# Minibinder design against a Cucurbita S-protein homolog

The target is an S-protein homolog from Cucurbita.

Target sequence: MIINSCFAQSDSSLIDQFSNWEVDIVNDLKDSTLVAHCKSKDDDLGEHVIKPGDKYFWKFHENVLQTTLYWCNFSSKRGQASGQVFWPEKSHWLSDRCNRNTCIWVAKDDGISIRLGVFGLYELVYPWK

Starting binder: MTKEERREKLIDAMIKFIEKLIKVMIKNGEEPQVEPEDAKEALKELQGEEPYISKFYVQFRVAVRTYKDEEAIEALKEFEELLKQ

Modelled complex:
């Protein structure tokens, strides 16, 4: 969302903020492991085998230039999926869906969903192929 | 209308919206994932801040797309009208 108002700047200081973020990869499949391989430009987080009901997560600081991007490959009995799980944005897509700087991506039968933070709804983002 | 009156109107609308959403989820056989503490926190975060209104609006749009319920569609339209005020 493009903020079209100058008065919003008085409530925060851009100079004083470094955002601490967390990304969770949750396996909600009951009958399959989830293999997730996530990386950014500078960091390869490696391949993680995630059992049903478990998660893999990592924390990071988003720099002041807001250039941090994480991309993941996912594999399970349902197939393959891939895509970005954190990215620099000009809209508020992630912030509207994540909660308290935590973005929760969940493997379900139809693909990789993002968990919406307020009511625990799920939105399919990357279907299995 | 004062800033305080506008804020109270928004909070009232959000409470009614949360109640409608929970009802729609239950009607469609879902168990709402809203803990009392999370709902309370969401209401606190909605006091006077546009980004939290946007976050709440996204949740309702997703719920309407998921359940395709006539009452949910009407509630979304009502909420959209409030946001344009």
């Amino acid at each position: 969302m493009i903020i079209n108002s100058c008065f919003a700047q008085s409530d925060s200081s851009l100079i004083d903020q470094f955002s601490n973020w967390e990304v969770d990869i949750v396996n909600d499949l009951k009958d399959s492991t989830l293999v997730a391989h996530c990386k950014s430009k500078d960091d390869d987080l490696g391949e993680h085998v995630i059992k049903p009901g478990d998660k893999y997560f990592w924390k990071f600081h988003e720099n002041v230039l807001q250039t941090t991007l994480y991309w993941c490959n996912f594999s399970s009995k349902r197939g393959q999926a891939s895509g970005q799980v954190f990215w620099p944005e000009k809209s508020h897509w992630l912030s509207d869906r994540c909660n308290r700087n935590t973005c929760i991506w969940v493997a379900k039968d139809d693909g990789i969903s993002i968990r919406l933070g307020v009511f625990g709804l799920y939105e399919l983002v990357y279907p299995w192929k | 209308m004062t800033k305080e009156e506008r804020r109270e109107k928004l909070i009232d609308a959000m409470i009614k919206f949360i109640e409608k959403l929970i009802k729609v989820m239950i009607k469609n056989g879902e168990e709402p994932q809203v803990e009392p503490e999370d709902a309370k926190e969401a209401l606190k975060e909605l006091q006077g801040e546009e980004p939290y209104i946007s976050k709440f609006y996204v949740q309702f749009r997703v719920a309407v797309r998921t359940y395709k319920d006539e009452e949910a569609i009407e509630a979304l339209k009502e909420f959209e009208e409030l946001l344009k005020q």

All structures and binding effects here are computed rather than measured, and may be mistaken.

## 1. E45Y/P51R/V62N

Changing the starting binder by E45Y/P51R/V62N is predicted to impair binding, and the variant cannot be placed reliably. In the parent, V62 on helix 3 rests against target L116, while E45 and P51 contribute little contact. Polar asparagine may suit that leucine poorly, though no change is tested alone.

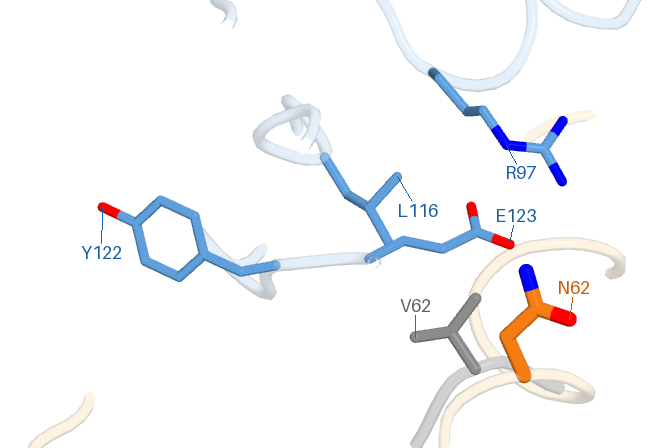
V62N overlaid on the parent's pose near target L116 and E123, with the old side chain gray, the new one orange and target residues blue. Here and below, any dashes link polar atoms that lie close in one sampled model; the discussion ignores those that don't recur across predictions.

## 2. I18V/F56N

I18V/F56N is expected to hurt binding. Binder I18 on helix 1 and F56 on helix 3 both lie against target F119. The variant's position is uncertain, but smaller side chains, one of them polar, plausibly leave that ring less well covered.

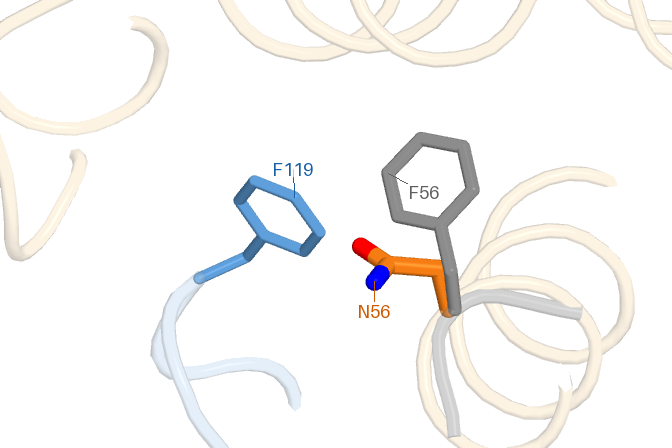
F56N beside target F119.

## 3. D38V/Q59K

D38V/Q59K is predicted to weaken binding and leaves the docking unresolved. Binder D38 only grazes target V118, whereas Q59 sits among target L116, V118 and F119. Placing a lysine charge in such nonpolar surroundings could be costly.

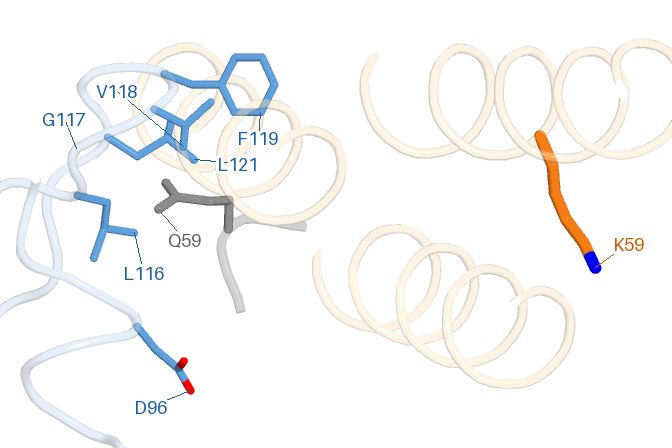
Q59K overlaid on the parent's pose near target L116, V118 and F119.

## 4. E41D/V58W/R65H

With E41D/V58W/R65H, binding is predicted to weaken, and no dependable complex emerges. The parent's E41 and R65 form salt bridges with target R100 and E123, respectively, which shorter side chains may not reach. Tryptophan could also crowd target D96 and R97, where binder V58 fits.

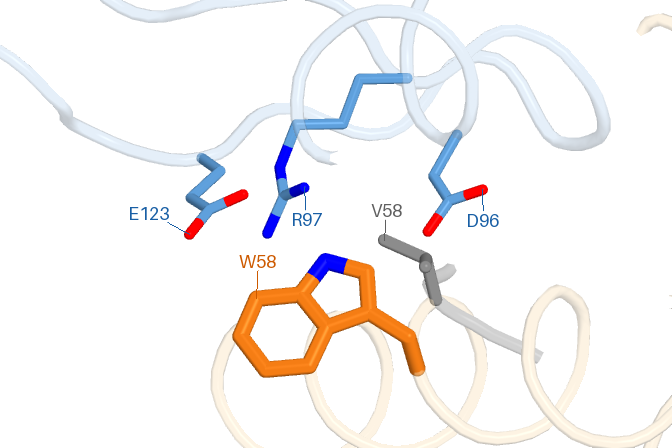
V58W near target D96, R97 and E123.

## 5. I18F/A63L

I18F/A63L is expected to hurt. Binder I18 contacts target F119, and A63 brushes target L121. Both replacements remain hydrophobic but are larger, so crowding is possible, although the model is too uncertain to show it.

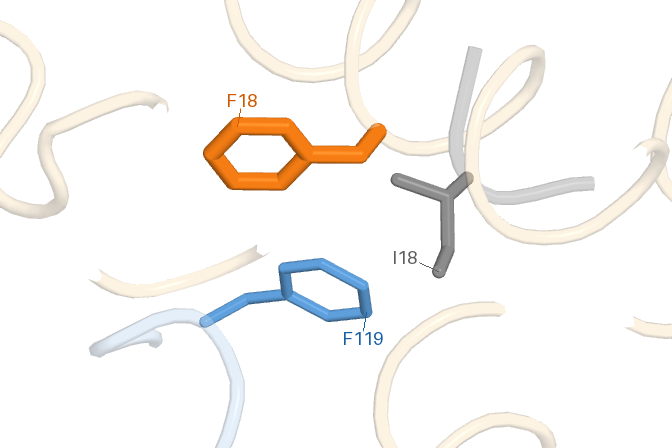
I18F beside target F119.

## 6. E41P/K55R/V58A

E41P/K55R/V58A is predicted to impair binding, with no trustworthy placement. Proline cannot keep the binder's salt bridge to target R100 and may distort helix 2. Alanine offers target D96 and R97 less surface, and arginine may not reproduce binder K55's hydrogen bond to the target C98 backbone.

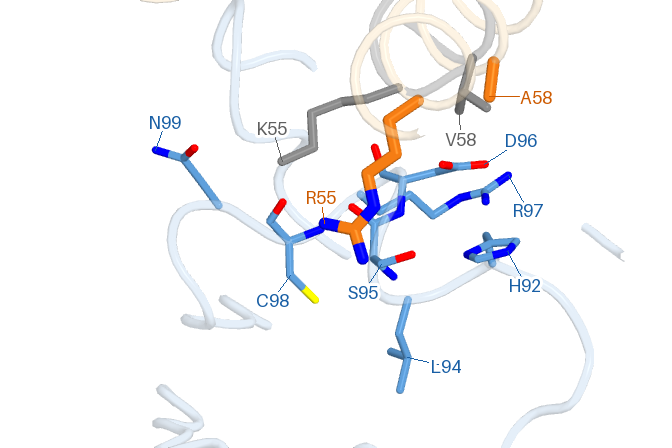
K55R and V58A overlaid on the parent's pose near target D96, R97 and C98.

## 7. L21N/K55Y/A63S

L21N/K55Y/A63S is expected to hurt binding, and its orientation is unclear. Binder positions 21 and 63 turn polar beside target F119 and L121, while position 55 loses its positive charge beside target D96. Any of these could contribute.

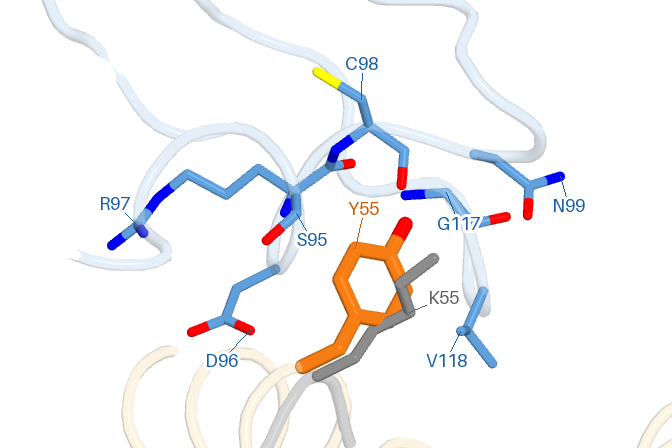
K55Y overlaid on the parent's pose near target D96 and C98.

## 8. L46N/P51R

L46N/P51R is predicted to improve binding and becomes the parent. Binder P51, on helix 3, scarcely reaches target D96. Arginine forms a salt bridge with it, hydrogen-bonds to target S95 and leans on target H92. Binder N46 only skims target F7, and binder Y67 gains contact with target L121. The arginine seems the likelier cause, but it is not isolated.

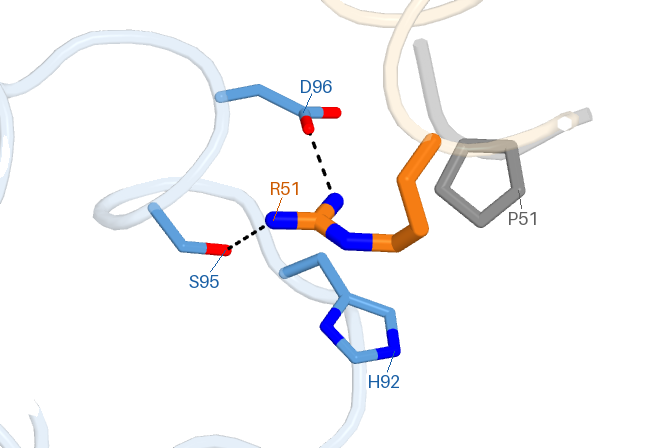
P51R near target H92, S95 and D96, with the old binder overlaid on the new pose.

## 9. Q33E/E45K/S54R

Q33E/E45K/S54R is predicted to strengthen binding and is carried forward. In a binder loop, E33 turns glancing contacts into a salt bridge with target R115 and closer contact with target G120. Binder R54 replaces serine's hydrogen bond to target D96 with a salt bridge and hydrogen-bonds to target H92.

Meanwhile, binder R51 loses its contacts there, suggesting that one arginine takes over from the other. Binder position 45 has no lasting contact before or after.

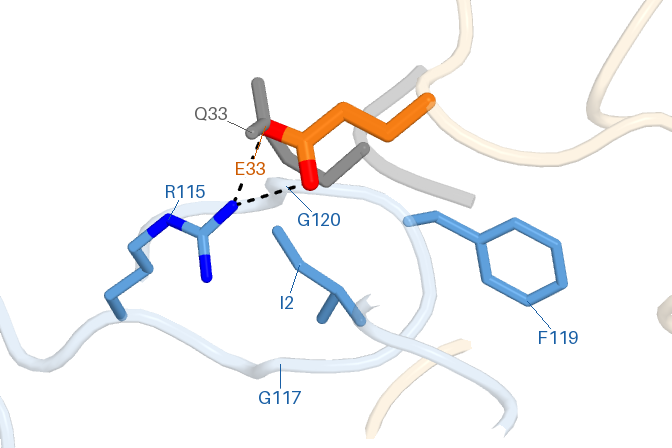
Q33E near target R115, F119 and G120.

## 10. I18V/I22L/M25Q/A42L

I18V/I22L/M25Q/A42L is expected to help, and all four changes are kept. On binder helix 1, V18 stays against target F119 and L22 joins it. Q25 trades methionine's contact with target L121 for a hydrogen bond to the F119 backbone. Binder L42 stays off the target, and F56 loses touch with target V118.

A better fit around F119 may explain the gain. I18V is tolerated here, which casts suspicion on F56N in trial 2.

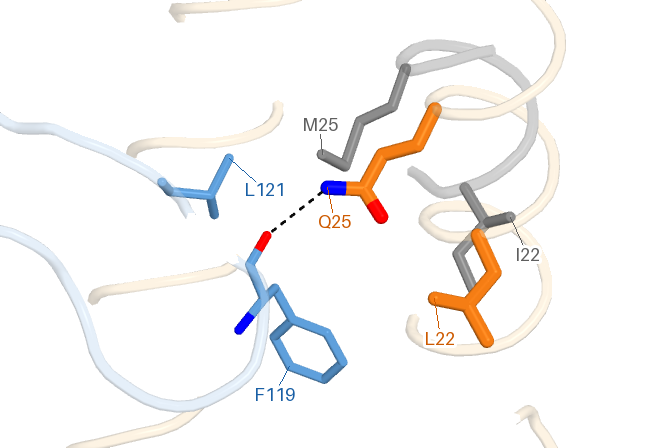
M25Q and I22L near target F119 and L121.

## 11. E49Q

E49Q is predicted to leave binding about the same and is not kept. Neither side chain at this binder loop position engages the target consistently, so its charge seems to matter little.

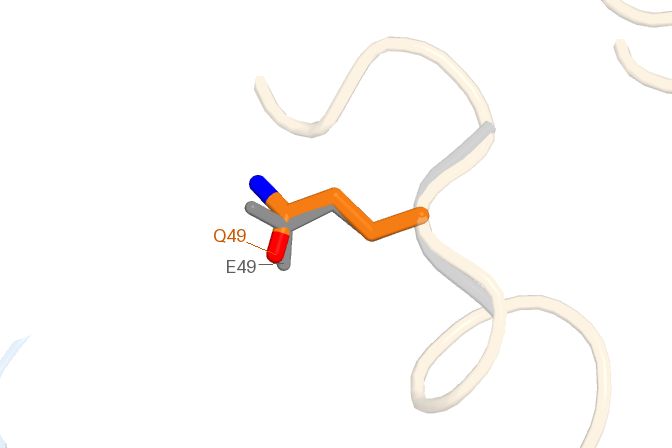
E49Q, with the old binder overlaid on the new pose and no target residue close enough to draw.

## 12. L42V/R54Y

L42V/R54Y is predicted to impair binding severely, and the variant finds no clear seat. Binder L42 has no regular target contact, but R54 lies against target H92 and pairs with target D96. Neutral tyrosine cannot form that salt bridge, making it the stronger suspect.

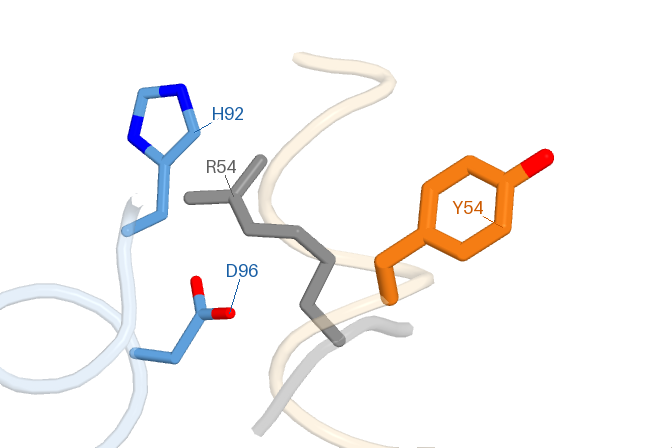
R54Y near target H92 and D96.

## 13. Q25Y/R65H

Q25Y/R65H is expected to hurt greatly. Binder Y25 meets target L121 but gives up the hydrogen bond to the target F119 backbone, and H65 loses the salt bridge to target E123. Binder F56 replaces V34 against target V118, and K55 gains a hydrogen bond to the target S95 backbone. These gains apparently cannot offset the losses.

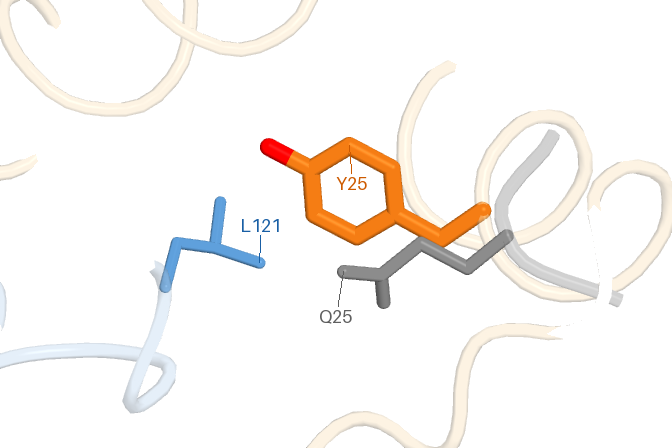
Q25Y near target L121, with the old binder overlaid on the new pose.

## 14. K55E/F56Y/V58F

K55E/F56Y/V58F is predicted to weaken binding sharply, leaving its placement in doubt. Glutamate would put a negative charge beside target D96, tyrosine would add a hydroxyl near target F119, and phenylalanine may crowd target R97 and L116. Their effects cannot be separated.

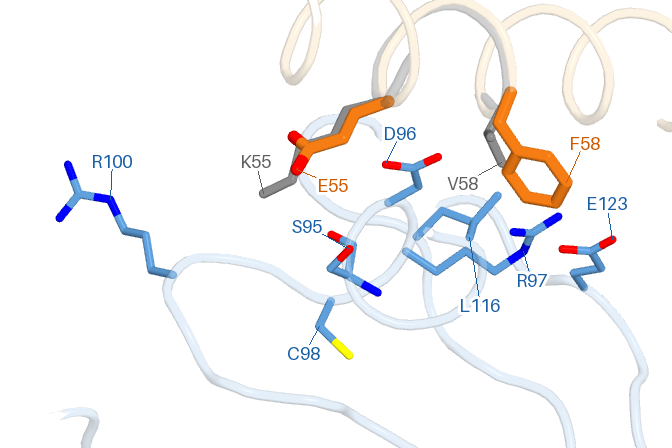
V58F and K55E overlaid on the parent's pose near target D96, R97 and L116.

## 15. V34Y/A63L

With V34Y/A63L, binding is predicted to weaken greatly, and the complex is poorly defined. In the parent, V34 and A63 fit against target V118 and L121, respectively. Both sites may lack room for so much added bulk, consistent with A63L's appearance in trial 5.

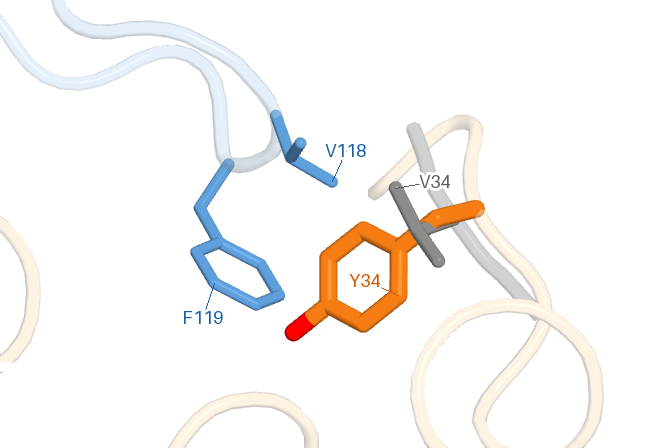
V34Y overlaid on the parent's pose near target V118 and F119.

## 16. L43I

L43I alone is predicted to improve binding and gives the new parent. Neither side chain holds a contact with the target, but nearby binder A39 now meets target F119. The effect is probably indirect, perhaps a shift in how helix 2 settles.

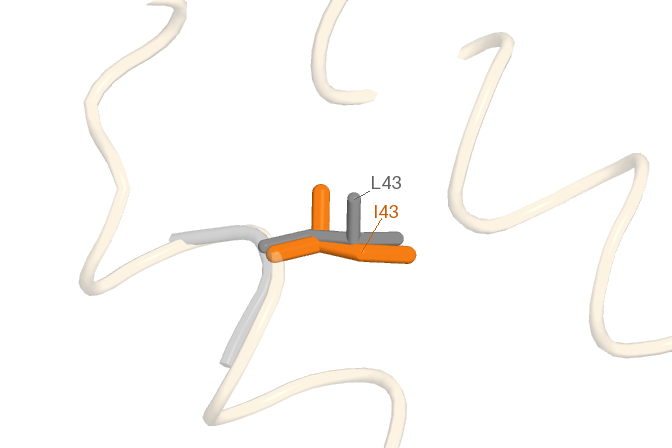
L43I, with the old binder overlaid on the new pose and no target residue close enough to draw.

## 17. V34I

V34I is expected to make little difference, so the parent stands. The larger binder side chain keeps target V118 and also reaches target F119, while binder A39 loses that ring. One contact appears to substitute for the other.

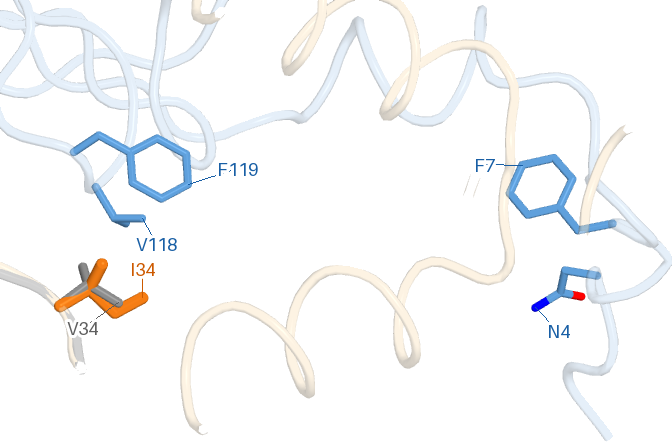
V34I near target V118 and F119.

## 18. N28R/E70P

N28R/E70P is predicted to impair binding and is dropped. Neither binder position engages the target before or after. Elsewhere, binder Y67 gains target L121 and A39 loses target F119. The contacts do not clearly explain the result, though proline might disturb helix 4.

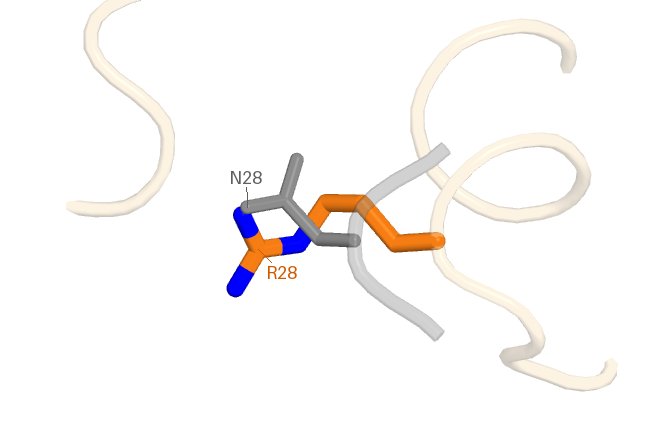
N28R, with no target residue close enough to draw.

## The resulting design

The best design comes from trial 16 and carries I18V/I22L/M25Q/Q33E/A42L/L43I/E45K/L46N/P51R/S54R. It is predicted to bind far better than the start, with a confidently modelled interface.

Final binder: MTKEERREKLIDAMIKFVEKLLKVQIKNGEEPEVEPEDAKELIKKNQGEERYIRKFYVQFRVAVRTYKDEEAIEALKEFEELLKQ

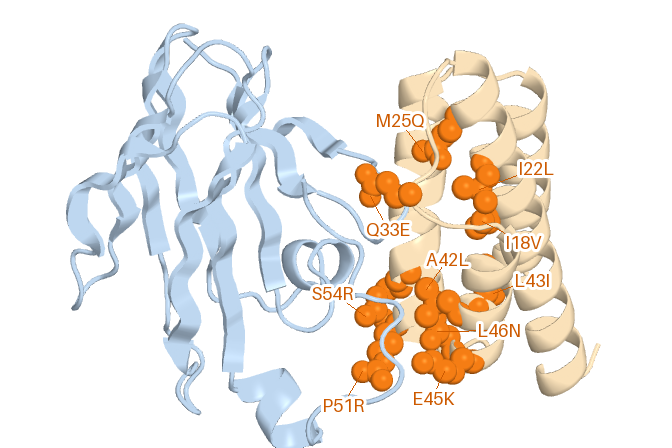
The final complex, with the target pale blue, the binder pale orange and side chains that differ from the start as orange spheres.

## What this target wants

The predictions favor a close, mostly nonpolar fit around the target's L116–L121 loop. Binder V18, L21, A39, F56 and Q59 surround target F119, and Q25 hydrogen-bonds to its backbone. Binder V58, Q59 and V62 cover target L116, valine or isoleucine at binder position 34 meets target V118, and small A63 meets target L121.

Around this patch, they favor long, complementary charged side chains: binder R54 and K55 at target D96, E33 at target R115, and R65 at target E123. Binder K45 and R61 remain near the like charges of target R100 and R97, and neither is tested alone.

The models discourage bulky side chains at binder positions 34, 58 and 63, asparagine at 21, 56 and 62, lysine at 59, and removing the positive charge at 54, 55 or 65. These cautions all come from combined changes, so each is an inference.